Designing a nanobody against a GIY-YIG nuclease family protein

The target is a GIY-YIG nuclease family protein, and the binder is a 123-residue nanobody. Every structure and every effect on binding described here comes from computation, not from experiment.

Target sequence: MTDKRLLKQQYLETKTRAGVYMIRNRVTGRVLVAGAGDAQGALNRHRFELRQGSHRNRLLRQDWLSHGETSFTFEVLDMVKPGADTAADITRELADLLVLWRQEIPCHGALDYEPDRSAP

Starting design: QVKLEESGGGSVQAGGSLRLSCAASGHISSIYIMGWFRQVPGKEREGVARITSHNGFTWYADSVRDRFTISQDNAKNTVYLQMNSLKLEDTAIYYCTLVSVVRGGGRHTVSVWGQGTQVTVSS

The two are predicted to dock like this:
Amino acid sequence: MTDKRLLKQQYLETKTRAGVYMIRNRVTGRVLVAGAGDAQGALNRHRFELRQGSHRNRLLRQDWLSHGETSFTFEVLDMVKPGADTAADITRELADLLVLWRQEIPCHGALDYEPDRSAP
Amino acid sequence: QVKLEESGGGSVQAGGSLRLSCAASGHISSIYIMGWFRQVPGKEREGVARITSHNGFTWYADSVRDRFTISQDNAKNTVYLQMNSLKLEDTAIYYCTLVSVVRGGGRHTVSVWGQGTQVTVSS
Repeated sequence: MTDKRLLKQQYLETKTRAGVYMIRNRVTGRVLVAGAGDAQGALNRHRFELRQGSHRNRLLRQDWLSHGETSFTFEVLDMVKPGADTAADITRELADLLVLWRQEIPCHGALDYEPDRSAP
Repeated sequence: QVKLEESGGGSVQAGGSLRLSCAASGHISSIYIMGWFRQVPGKEREGVARITSHNGFTWYADSVRDRFTISQDNAKNTVYLQMNSLKLEDTAIYYCTLVSVVRGGGRHTVSVWGQGTQVTVSS
């Protein structure tokens, strides 16, 4: 039987990186505002995939090729508070932060790199 | 239920500085975003700056980035907007806002708006 205290400890240590991040193109005004279990890691992977030409988001790739890397910013917007104790708590707080930040940043419709994300 | 008290507006010459304040009172959730929108008459409101209550992370509109700084004093539930190197196009009504999440019947947000503070930049 797996030690539930050990699993909880490992989970709590990883949660310190959960957060909301933003990729923004200064030329087009388009943004990607998203959540991840490792916000900085997600940004690093996006940047790597864009540099390699393998990024799956077509609109983001098009803007990258058209306007170059220097037209983009990569930022962590917010992080899950360290006091969250369970995977469910972290998931819930991340969802709350994402809803708040997507409302507070102009990132909808034509400005959104992922316009299909809210579809069921 | 939540009330916002704004101060610090006024008139200044281009290149000058102003500092806006916004104090929140009432029942405030543990996680919220405070900040400012601004509106030039006849145009849509524009988000200016945002700060989260628990981590102090910030966002700025491109038009004000590097000139405006948002900060907070959580002991007083107060945020500040330091506006430096002011330009004529910064003339607007500045509205303090607070937004939080509620989860009754689904996840949604509740926003509170201040009365607005006039900022006028002249040459």

Residues are numbered sequentially along each chain, not by an antibody scheme. The nanobody sits across a target helix, running from Arg92 to Glu104, and a neighbouring strand, Val76 to Met79. Its CDR2 covers the strand and the target's Trp101, while CDR1 and CDR3 lie against the helix. Each design is compared with the best one so far, the parent sequence, and replaces it only by doing better.

1. The way I see it, Ile31Val with Arg107Gly is a predicted loss for binding. In the parent, Ile31 rests on the target's Glu93, while Arg107 lies over the target's Ala95 and Val99 and forms a salt bridge with its Asp96. Glycine has no side chain for either job, but the variant cannot be placed reliably, so the cause is uncertain.

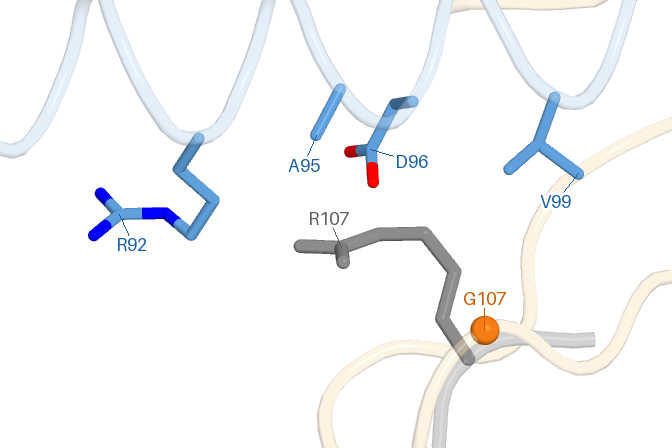
Arg107Gly overlaid on the earlier pose, with the old side chain gray, the new residue orange and the target's Arg92, Ala95, Asp96 and Val99 blue. Each close-up shows one of several predicted models, with close polar atoms joined by dashes; the text counts only contacts that most of the models share.

2. The computed effect of Ile33Tyr with Arg50Met is reduced engagement. Both original side chains touch the target's Trp101 and Glu104, and Arg50 pairs with the glutamate's charge. No dependable pose emerges. Tyrosine may crowd the helix, though its effect cannot be separated from methionine's.

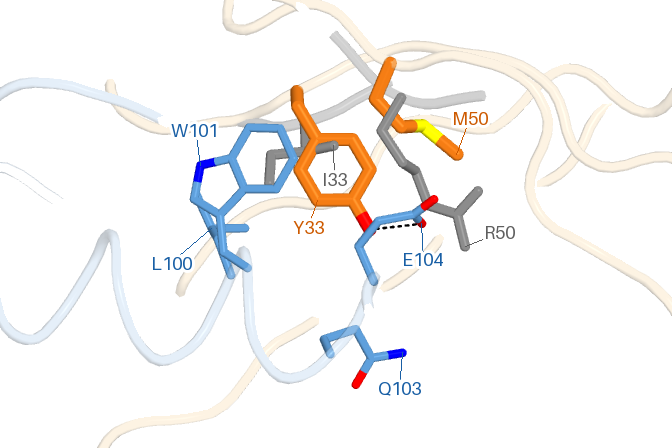
Ile33Tyr and Arg50Met beside the target's Leu100, Trp101 and Glu104.

3. The predicted outcome of Thr52Ile with Arg107Tyr is a loss of binding. Thr52 sits against the target's Asp78 and Trp101, where isoleucine would put a greasier group beside an acid, and tyrosine cannot form a salt bridge with the target's Asp96. Either could matter, as the modelled position is unreliable.

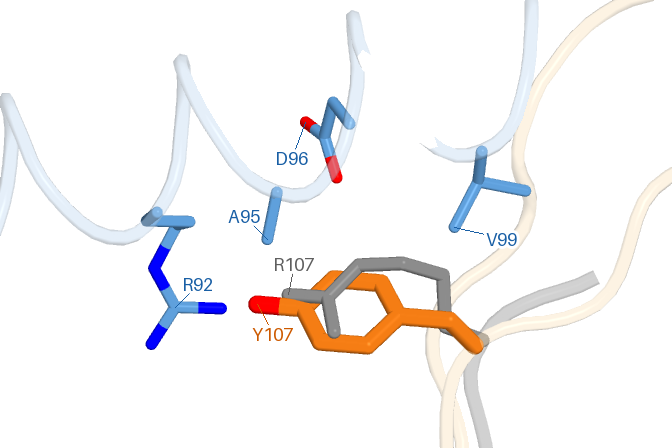
Arg107Tyr near the target's Ala95, Asp96 and Val99.

4. If the binder takes on Ile33Met and Val99Tyr, its engagement is expected to be impaired. Its Ile33 and Val99 both lean on the target's Leu100 and Glu104. The new contacts are unresolved, but compact, branched side chains may fit this spot better than longer ones.

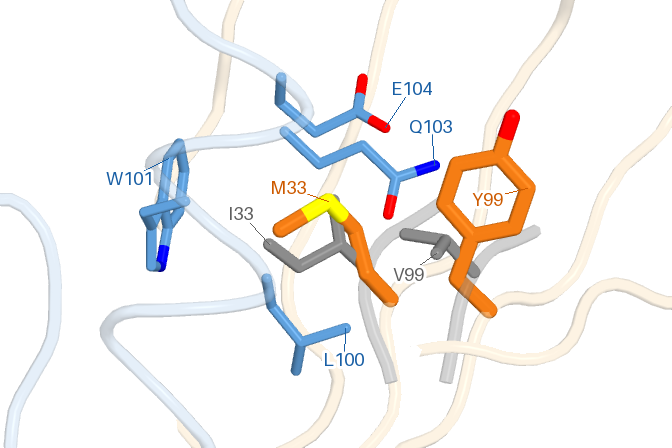
Ile33Met and Val99Tyr facing the target's Leu100, Trp101 and Glu104.

5. Under Val99Phe and Ser111Thr, predicted binding is worse. The binder's Ser111 hydrogen-bonds to the target's Gln103, which threonine could in principle also do. That makes me suspect the ring replacing the binder's Val99, though there is no trustworthy pose to check.

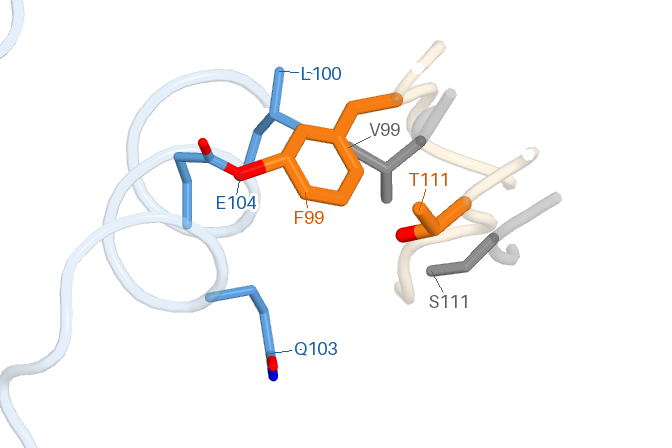
Val99Phe and Ser111Thr with the target's Leu100, Gln103 and Glu104.

6. As I read the prediction, Arg50Lys is a gain for binding. Lysine keeps arginine's contact with the target's Trp101 and salt bridge to its Glu104, but gives up a hydrogen bond to that glutamate's backbone. Elsewhere, the binder's Arg65 no longer sits close to the like-charged Arg24 of the target. That relief may help, as may the slimmer side chain. This design becomes the parent sequence.

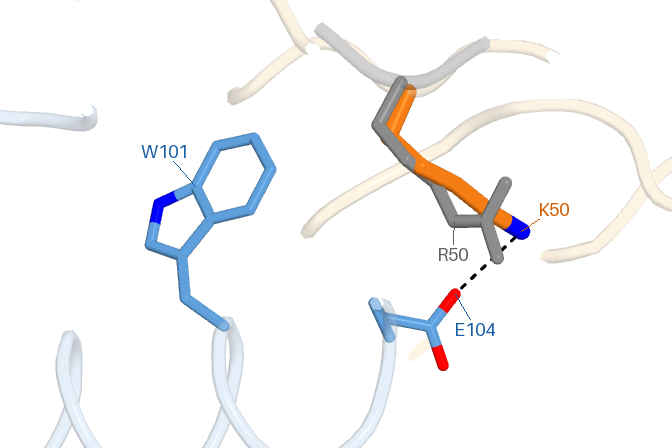
Arg50Lys against the target's Trp101 and Glu104.

7. Together, Asn55Glu, Phe57Ile and Thr109Gly reduce modelled engagement. Glu55 only grazes the target, losing asparagine's hydrogen bond to the backbone of target Met79, and Ile57 no longer reaches that methionine. Gly109 bonds to the target's Gln103 through its backbone but loses threonine's packing. The binder's Arg103 also parts from the target's Asp96, so the damage looks widely spread.

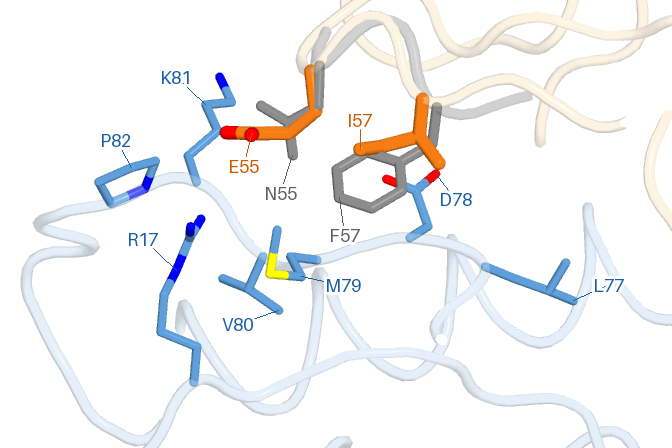
Phe57Ile and Asn55Glu along the target's Leu77 to Pro82.

8. The outcome of His54Tyr with Phe57Ile is a large predicted loss of binding. His54 hydrogen-bonds to the target's Asp78 and Met79 backbone and nestles against its Lys81 and Leu97. Tyrosine merely rests on Met79, and Ile57 keeps only the target's Leu77. The hold on the strand appears to loosen at both positions.

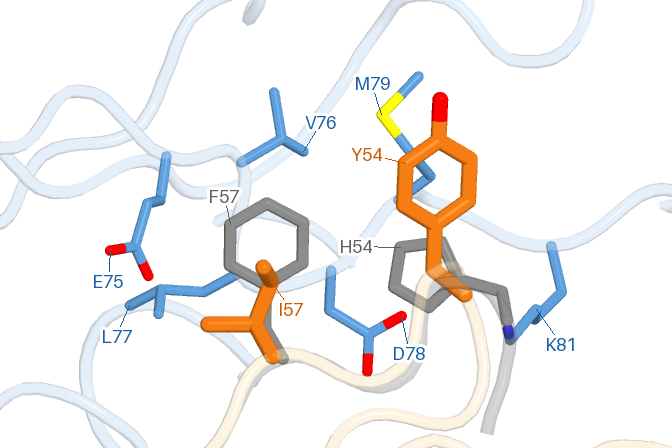
His54Tyr and Phe57Ile by the target's Leu77, Asp78, Met79 and Lys81, with the old binder overlaid on the new pose.

9. If the binder takes on His54Trp alone, its predicted engagement is severely impaired. No credible pose remains. I infer that the double ring is too large to reproduce histidine's hydrogen bonds in the space between the target's strand and helix.

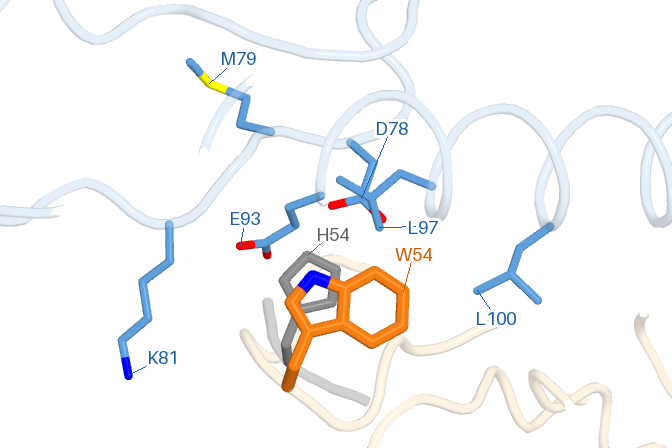
His54Trp among the target's Asp78, Met79, Lys81 and Leu97.

10. Under Phe57Asp, Val99Phe and Arg103Asn, computed binding is far worse. Asp57 would bring a negative charge to the target's Asp78, Phe99 adds bulk by its Leu100, and Asn103 cannot form a salt bridge with its Asp96. With the placement in doubt, all of these remain suspects.

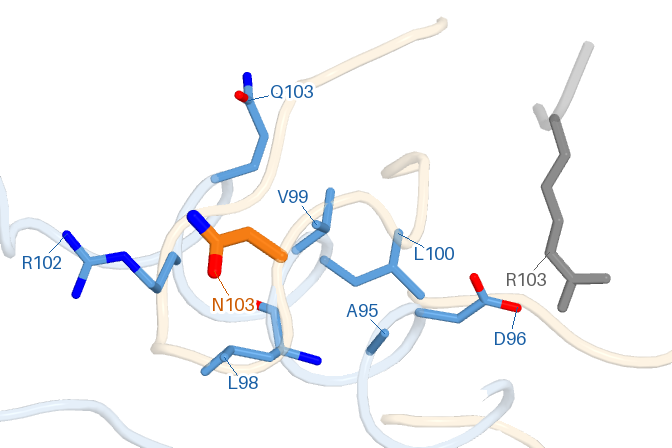
Arg103Asn overlaid on the earlier pose, near the target's Asp96, Val99 and Leu100.

11. To my eye, Ile31Leu with Phe57Met is a predicted gain. Position 31 moves from the target's charged Glu93 onto its Leu97 and Leu100, a more natural match for a hydrocarbon side chain. Met57 keeps the target's Leu77 and Asp78 but not its Met79, and the binder's His54 loses its bond to Asp78. The leucine contacts plausibly outweigh these losses, though neither substitution is tested alone. Both enter the parent sequence.

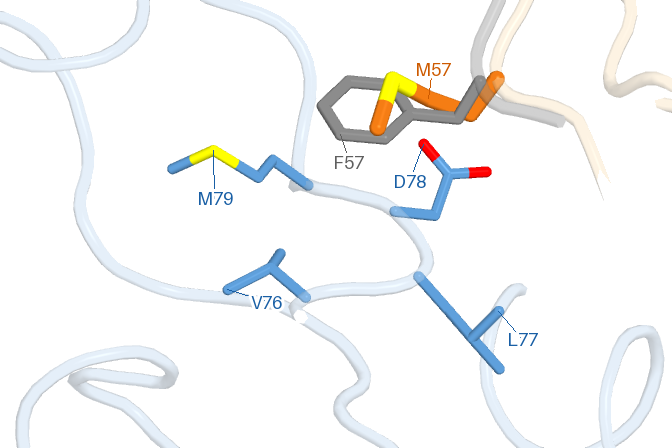
Phe57Met over the target's Val76 to Met79.

12. The modelled effect of Leu31Ala is sharply reduced engagement. Alanine falls short of the target's Leu97 and Leu100 and makes no lasting contact, while the hydrogen bond to target Asp78 passes from the binder's Thr52 to His54. This single substitution suggests that covering the hydrophobic patch matters a great deal.

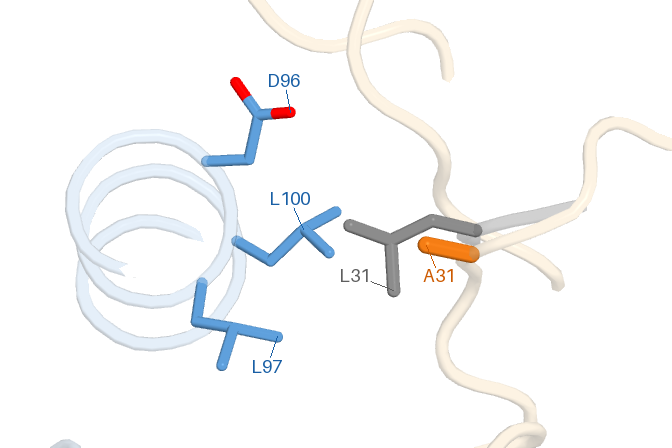
Leu31Ala opposite the target's Asp96, Leu97 and Leu100.

13. The predicted outcome of Trp59Val with Arg103Thr is a large loss of binding. Trp59 spans the target's Met22, Trp101, Ile105 and Pro106, whereas valine reaches only Trp101. Thr103 just brushes the target's Asp96, with no salt bridge. Contacts gained elsewhere apparently cannot compensate.

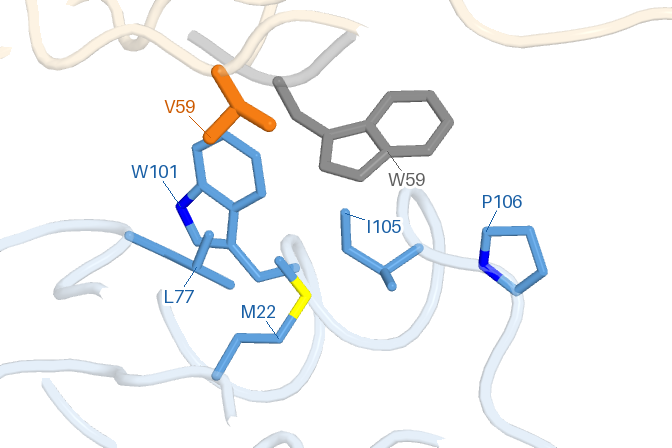
Trp59Val with the target's Met22, Trp101, Ile105 and Pro106.

14. If the binder takes on Lys50Phe, Asn55Leu and Gly105Pro, its engagement is expected to be enhanced. Phe50 still lies against the target's Trp101 and Glu104, so the salt bridge it gives up seems dispensable here. Leu55 trades hydrogen bonds for packing on the target's Met79 and Lys81, and the binder's framework Phe37 now meets Glu104. Pro105, like the glycine before it, makes no stable contact but may stiffen CDR3. The credit cannot be divided, and all three join the parent sequence.

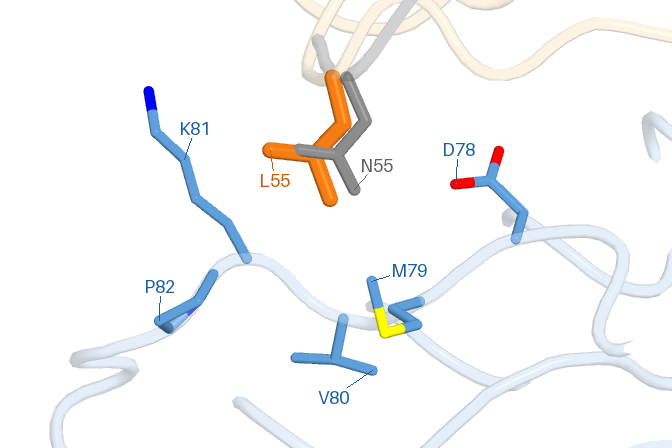
Asn55Leu beside the target's Asp78, Met79 and Lys81.

15. Under His54Asp and Thr58Val, predicted binding is worse. Aspartate loses histidine's bond to the target's Met79 backbone and its contact with Leu97, and only skims Lys81. The binder's position 58 is peripheral before and after, so I suspect position 54.

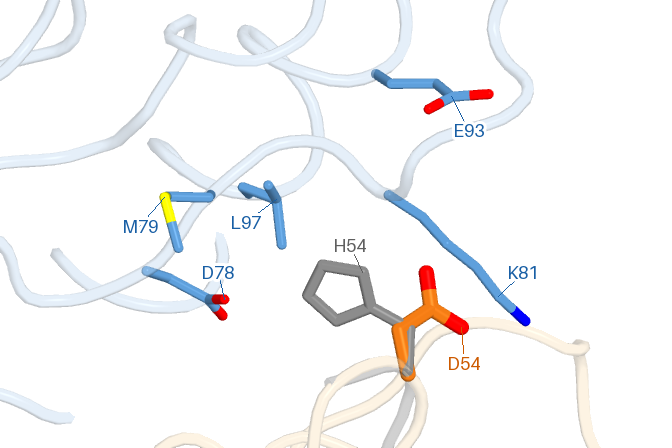
His54Asp near the target's Asp78, Met79, Lys81 and Leu97.

16. The way I read it, Tyr32Trp with Arg107Asn is a predicted loss. Either ring at position 32 scarcely reaches the target's Leu100. Asn107, however, loses arginine's contacts with the target's Ala95, Asp96 and Val99, which is the likelier cause.

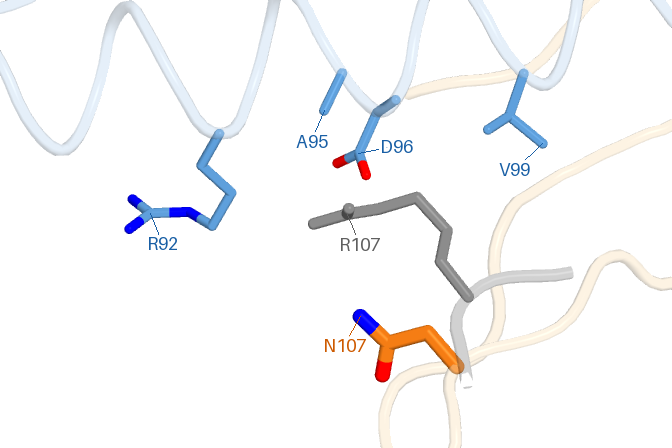
Arg107Asn by the target's Ala95, Asp96 and Val99.

17. With Arg103Leu and Arg107Lys, computed engagement is greatly reduced. Leu103 loses touch with the target, including Asp96. Lys107 keeps its own salt bridge to that aspartate but no longer lies on the target's Ala95 and Val99. Keeping one positive charge here does not seem to be enough.

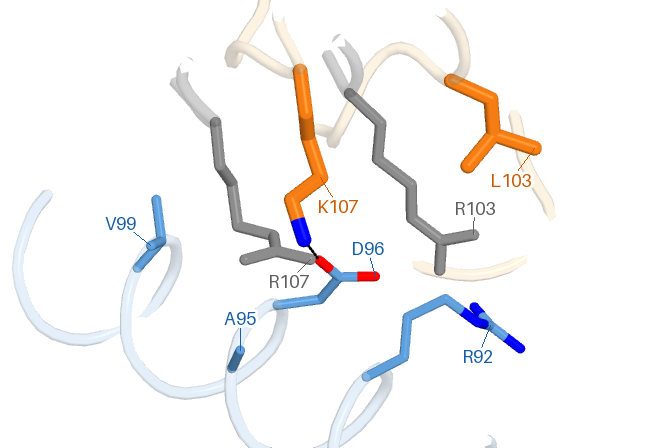
Arg107Lys and Arg103Leu around the target's Arg92, Ala95, Asp96 and Val99.

The best overall is design 14, which carries Ile31Leu, Arg50Phe, Asn55Leu, Phe57Met and Gly105Pro relative to the start. It is predicted to bind far better than the starting design, and its interface is modelled with confidence.

Final design: QVKLEESGGGSVQAGGSLRLSCAASGHISSLYIMGWFRQVPGKEREGVAFITSHLGMTWYADSVRDRFTISQDNAKNTVYLQMNSLKLEDTAIYYCTLVSVVRGPGRHTVSVWGQGTQVTVSS

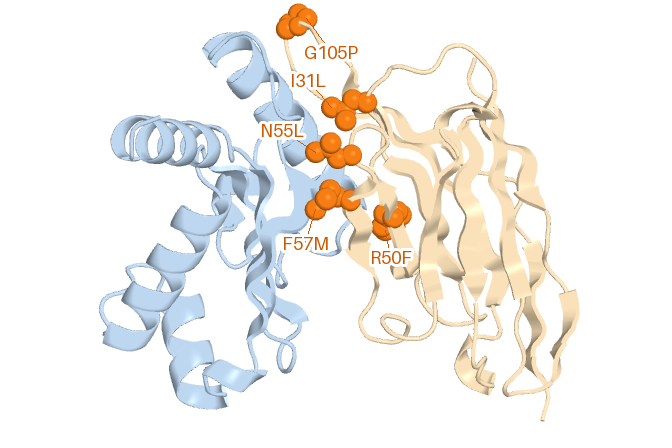
The whole final complex, with the target pale blue, the binder pale orange and side chains that differ from the start as orange spheres.

So what does this target want? The predictions favor hydrophobic cover for its Leu97, Leu100 and Trp101, supplied by the binder's Leu31, compact Ile33 and Val99, and Phe50, with the broad ring of Trp59 extending to the target's Met22, Ile105 and Pro106. Along the target's strand, they favor the binder's His54 bonding to the Met79 backbone and Thr52 to Asp78, flanked by nonpolar Leu55 and Met57. At the target's Asp96, they favor arginines at binder positions 103 and 107, which offer packing as well as charge.

The predictions argue against alanine at binder position 31 and tryptophan at 54. With less certainty, because these substitutions come in combinations, they also disfavor other replacements for His54, rings at 33 or 99, acids at 55 or 57, a small residue at 59, and giving up either of those arginines.